# A nanobody against an actinomycete histidine phosphatase family protein

The starting design was a nanobody modelled against a largely helical patch of a histidine phosphatase family protein from Actinomycetes. All structures and binding effects described here were computed, and none should be taken as a laboratory measurement.

Target sequence: MAPTTELVIARHGEAACNVAGIVGGEHGCTGLTDRGHEQVTQLAVRLAAEHAARPFSAFYSTPRLRVVQTAEIIKRALHLPSTIEPDLRGPDHGDADGRPWADVKTAFQGPPQHAPDRPYANGSETWNQYLDRATRALQEWA

Starting nanobody: QVQLQESGGGLVQAGGSLRLSCAASGSISRMNAMGWYRQAPGKQREFVAISLGDYEYDAGSVKGRFTISRDNAKNTVYLQMNSLEPEDTAVYYCNVKDPNGRYWGQGTQVTVSA

Co-folded model of the target and the binder:
């Protein structure tokens, strides 16, 4: 039997924390760059063409500023309301939030994926906790 | 297939204003982004502003001074440039992006004298 639901997943545009190499949690994320706004606007042109040919029935985003800004651009192109799905957000970063990724990775002796069952900062999710949360959220929507 | 007609450039004194326009014609999808880029001598082309439907965004270097707008019925995009500075001197290019491609105008010179 063919699947009855198709998911289209888009990444947020370039964010200031990405360019700066900063952990982009609640405090580290300051939103999209100029390039990020340009990127998402071009993506929205493609998504609007897809929507016109085969309409999307739902639109979800997550609460991080860079994602909210991305969603606002796409929402205006599609004329679809968005629903916030918090459980699809990126990892909770704990004390790593706002710190240089280089420092976090040095202290953890690698990226979070290197030891996916240990917190990479005080108060962070582990990599596997994040994946489990996000996977469950996707399964409820599929 | 897509034709872009730019106008409105010229010479202006610092502190002055200009309004650029770019009319697009031909086989353009209704779903299109229109925008402005500029290239100063010896520099790479830089993003200035973009519009898609009622979404409008001006780059940080021009925010508050430049305003993009469009007339969808005429497929025409405008750039209102106020409080012009010598650093705004550049060739300004109209750009249109639709699902089929990305199209550029020939450019219009803006020169801001001190």

Numbering runs sequentially along each chain, not by an antibody scheme. The nanobody's framework and CDR2 met the acidic end of a target helix: Y57 and the G60 backbone hydrogen-bonded to target D34, and Y37 to target E38. Binder F47 packed on both acids, and R102 formed a salt bridge with E38.

Farther along, binder I50, L52, M31 and P99 covered a mostly nonpolar stretch made of target T41, A44, V45, A48 and A49. Binder Y55 reached between target H37 and a second helix carrying I73 and R76.

## M31L

Binder M31, in CDR1, packed on target A48. With leucine there, predicted binding stayed about where it was. L31 touched both A48 and A49, so either hydrophobic side chain seemed adequate for these small alanines. The starting design was kept.

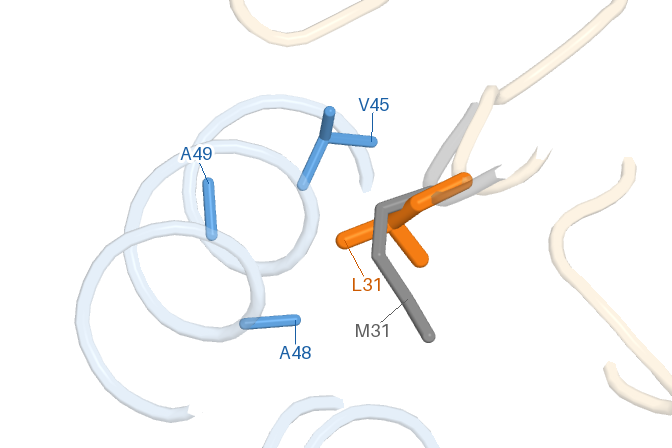
M31L beside target V45, A48 and A49, with the old side chain in gray, the new one in orange and target residues in blue. These views use one predicted model apiece and draw its polar contacts as dashes; the text follows the consensus of the predictions, so the two can differ.

## A33T

Binder A33, also in CDR1, only grazed target T41 and V45. The predicted consequence of placing threonine there was much weaker binding. No reliable pose emerged, and the substitution was dropped. There may have been too little room against the helix for a branched, polar side chain.

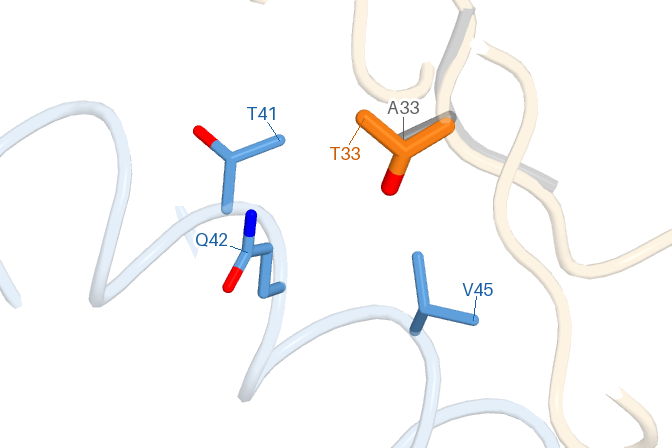
A33T laid onto the earlier pose, near target T41, Q42 and V45.

## L52M and Y55W

In CDR2, L52 rested on target T41, A44 and V45, while Y55 hydrogen-bonded to H37 and packed on I73 and R76. Predicted affinity for the double variant fell far below that of the starting design, which stayed in place. The complex could not be modelled with confidence, and this variant alone could not show which substitution was responsible.

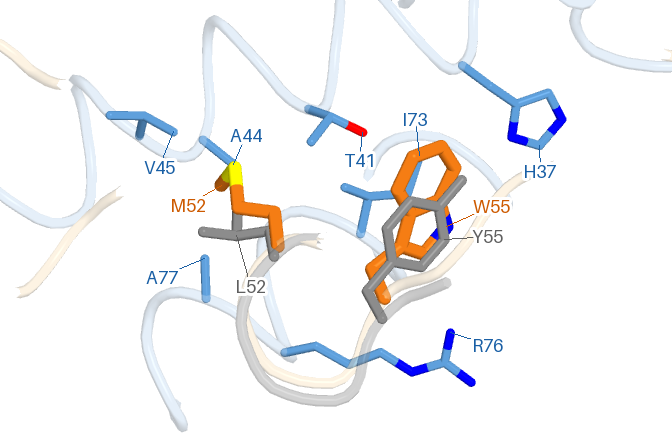
L52M and Y55W laid onto the earlier pose, among target H37, T41, A44, V45, I73 and R76.

## K97R and D98L

Binder K97 and D98, in CDR3, each brushed target V45. With arginine and leucine in their places, the variant outperformed the starting design in predicted binding and became the best design so far.

R97 formed a salt bridge with target E38 and packed on Q42, while the L98 backbone hydrogen-bonded to Q42. Binder R102 lost its own bridge to E38. Arginine's reach may have suited E38 better than lysine's, and removing an aspartate may have helped near an acidic surface, but the two effects were not separated.

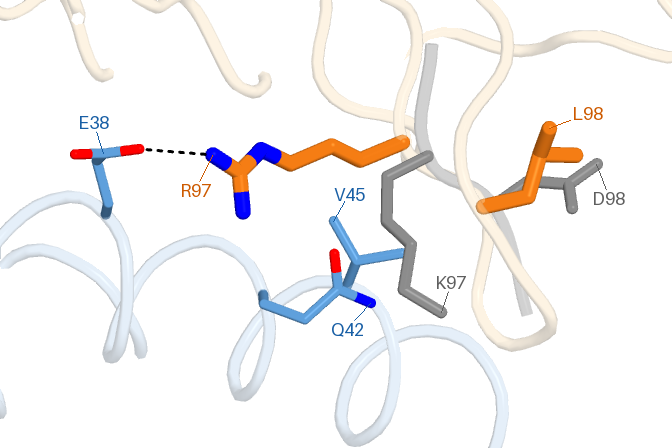
K97R and D98L beside target E38, Q42 and V45.

## Y55V

The next variant put valine in place of Y55, the CDR2 residue bridging target H37, I73 and R76. On taking this substitution, the binder was expected to engage the target far more poorly, and it was not kept. No dependable pose was found. Valine probably fell short of the second helix, and it had no hydroxyl to offer H37.

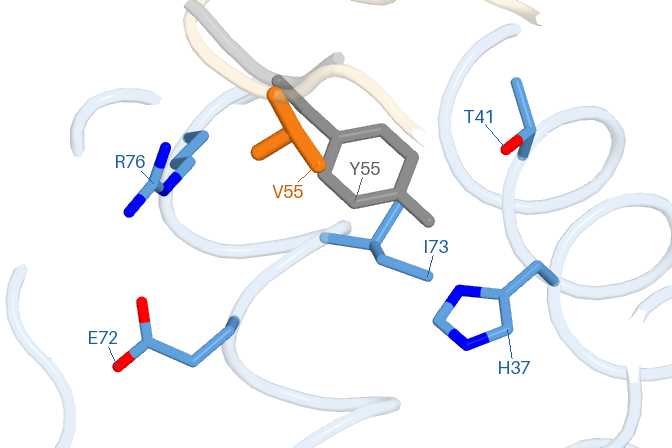
Y55V laid onto the earlier pose, near target H37, I73 and R76.

## Y55W

Here tryptophan alone replaced Y55, with its hydrogen bond to target H37 and its packing on I73 and R76. Predicted binding became much worse, with no trustworthy pose, and tyrosine stayed. An aromatic ring was apparently not enough, perhaps because the wider indole could not reproduce tyrosine's fit and hydroxyl position. This substitution could by itself have accounted for the earlier result with L52M.

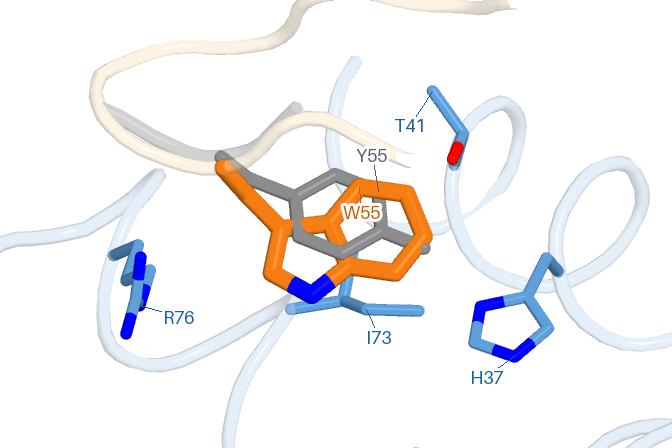
Y55W laid onto the earlier pose, near target H37, T41, I73 and R76.

## Y57N and R102T

Binder Y57 hydrogen-bonded to target D34 and lay against D34 and H37, whereas R102 now only skimmed Q42. The modelled effect of exchanging them for asparagine and threonine was a steep loss of binding. The variant had no convincing pose and was set aside. Losing the tyrosine seemed the likelier cause, given its closer involvement, though neither substitution was made alone.

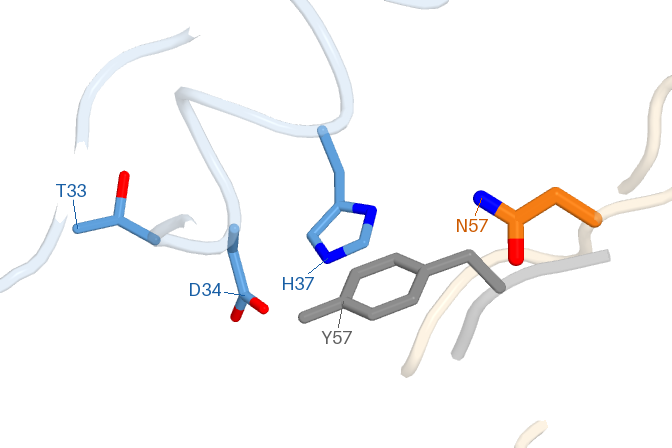
The Y57N substitution near target T33, D34 and H37.

## Y55I

Isoleucine was next to replace binder Y55 between target H37, I73 and R76. Computed affinity dropped far below that of the best design so far, which was retained. Once more the pose was unresolved. Hydrophobic bulk, it seemed, could not stand in for a flat ring with a hydrogen-bonding tip.

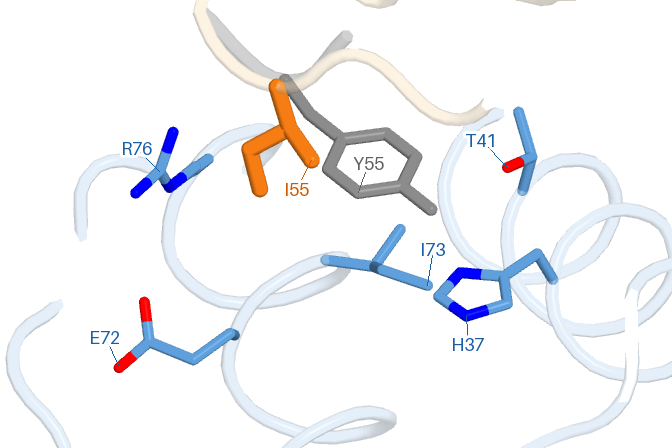
Y55I laid onto the earlier pose, near target H37, I73 and R76.

## L52I

In the best design so far, binder L52 packed on target T41, A44, V45 and A77. The isoleucine variant surpassed that design in predicted binding and was carried forward.

I52 touched the same residues, but its surroundings shifted. Binder M31 gained packing on target L78, the D54 backbone hydrogen-bonded to the backbone of target R76, and L98 lost its bond to Q42. Moving the side-chain branch closer to the backbone may have settled CDR2 more snugly against the second helix.

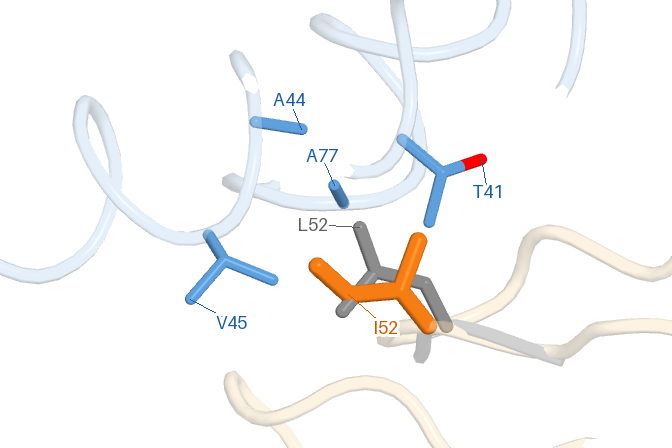
L52I against target T41, A44, V45 and A77.

## I28V, M31L and G101N

Binder I28 in CDR1 and G101 in CDR3 had no persistent target contact, while M31 now lay on target A48, A77 and L78. With valine at 28, leucine at 31 and asparagine at 101, engagement was expected to improve, and this became the best design so far.

V28 and N101 still made no lasting contact, and L31 touched only A48. In CDR3, however, L98 regained its backbone hydrogen bond to target Q42, and P99 gained one to R46. A change in loop conformation was plausible, but no single substitution could be credited, and M31L alone had been neutral in the starting design.

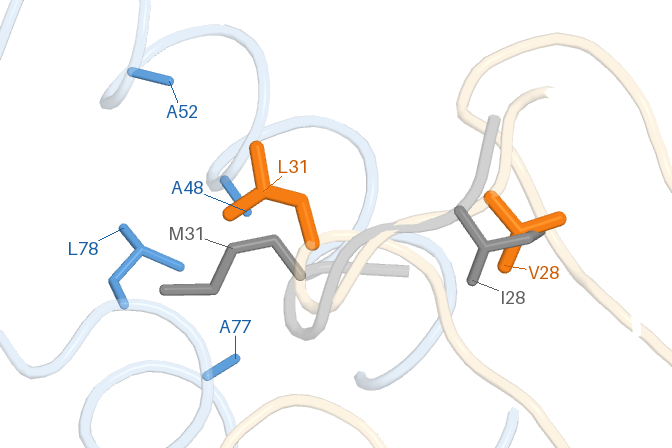
I28V and M31L, shown with target A48, A52, A77 and L78.

## G53W, D54T and Y55D

These substitutions spanned the tip of CDR2. G53 lightly touched target R76 and A77, D54 bonded to the R76 backbone and to H79, on which it also packed, and Y55 held H37, I73 and R76. Predicted binding deteriorated sharply, no credible pose remained, and the set was discarded. Given the earlier variants, losing Y55 was probably sufficient, so little could be learned about the other two positions.

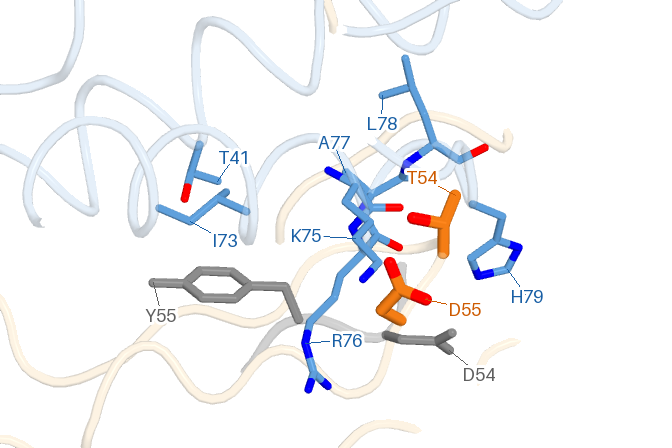
D54T and Y55D laid onto the earlier pose, near target I73, R76, A77 and H79.

## G53W, R97Y and P99Q

Binder G53 sat at the fringe of target R76 and A77. R97 paired with E38 and hydrogen-bonded to Q42, and P99 packed on V45 with its backbone bonded to R46. Together, the three substitutions brought a large predicted loss of binding and were not kept. The pose was uncertain. Removing the charge facing E38, loosening the proline turn or crowding CDR2 with tryptophan could each have contributed.

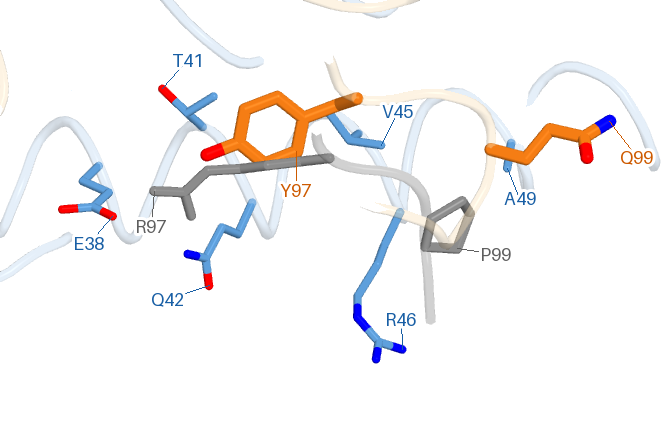
R97Y and P99Q near target E38, Q42, V45 and R46.

## G53F

This variant put phenylalanine at binder G53, which made only glancing contact with target R76 and A77. Predicted affinity hardly departed from that of the best design so far, so glycine was retained. F53 packed on A77 and H79, but the backbone bond between binder D54 and target R76 disappeared. The gain and the loss may have roughly cancelled.

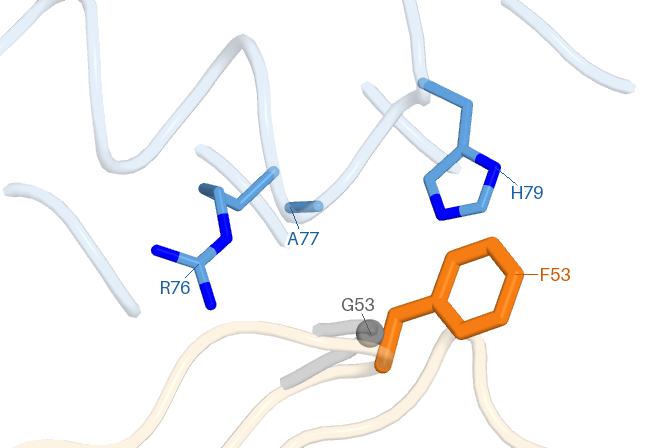
G53F beside target R76, A77 and H79.

## R102D

Binder R102, still just grazing target Q42, was reversed in charge to aspartate. The variant matched the best design so far in predicted binding and did not replace it. D102 also grazed Q42, while the backbone bonds from L98 to Q42 and from P99 to R46 were lost. Neither those bonds nor this arginine appeared essential, which pointed further toward Y57N as the trouble in the earlier pair.

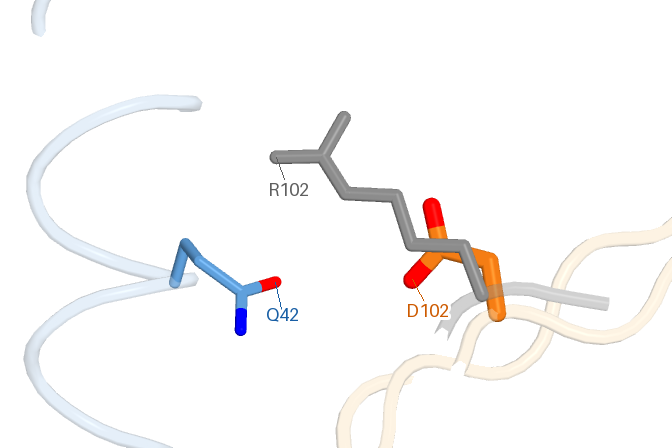
R102D beside target Q42.

## Y55H and Y57F

Binder Y55 hydrogen-bonded to target H37 and packed on I73 and R76, and Y57 bonded to D34 and packed on D34 and H37. With histidine and phenylalanine, engagement was expected to be severely impaired, and the tyrosines were kept. No pose could be assigned confidently. Both rings remained aromatic but lacked the hydroxyl, which suggested that at least one of the tyrosine hydrogen bonds mattered.

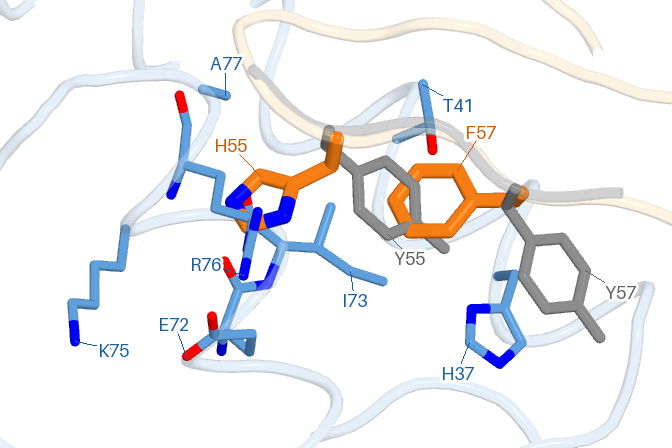
Y55H and Y57F laid onto the earlier pose, near target H37, I73 and R76.

## Y55W and R97H

This pair altered Y55, lying against target H37, I73 and R76, and R97, bonded to E38 and Q42. Predicted binding became far weaker, without a reliable pose, and the pair was dropped. Y55W had done as much alone. Histidine, shorter and mostly uncharged, was unlikely to preserve the salt bridge, but its own cost could not be judged.

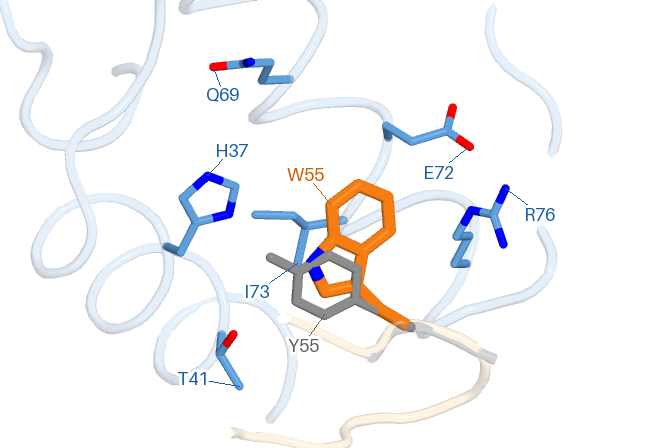
Y55W laid onto the earlier pose, near target H37, Q69, I73 and R76.

## The final design and what the target wants

The best design overall carried I28V, M31L, L52I, K97R, D98L and G101N. Its predicted binding was far better than that of the start, although the modelled interface was only moderately confident.

Final nanobody: QVQLQESGGGLVQAGGSLRLSCAASGSVSRLNAMGWYRQAPGKQREFVAISIGDYEYDAGSVKGRFTISRDNAKNTVYLQMNSLEPEDTAVYYCNVRLPNNRYWGQGTQVTVSA

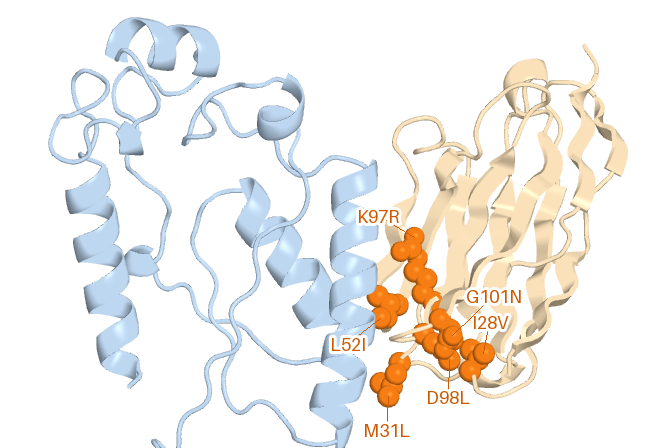
The final complex, with the target in pale blue, the binder in pale orange and side chains that differ from the start as orange spheres.

The predictions favored tyrosine at binder position 55, bonding to target H37 and packing on I73 and R76. Every variant that replaced it fared far worse. They also favored keeping Y57 against target D34, and arginine at 97 facing E38 and Q42 with leucine beside it, although those positions were changed only in combinations. Binder Y37, F47, I50 and G60 contacted the same helix but were never varied.

Over the nonpolar stretch, the predictions favored isoleucine at 52 and a small alanine at 33, with either leucine or methionine acceptable at 31. D54 and P99 supplied contacts at the edges, though their individual worth was untested, and positions 53 and 102 allowed some latitude. The changes to avoid, by these predictions, were replacing Y55, putting threonine at 33 and, less certainly, giving up Y57 or the positive charge opposite target E38.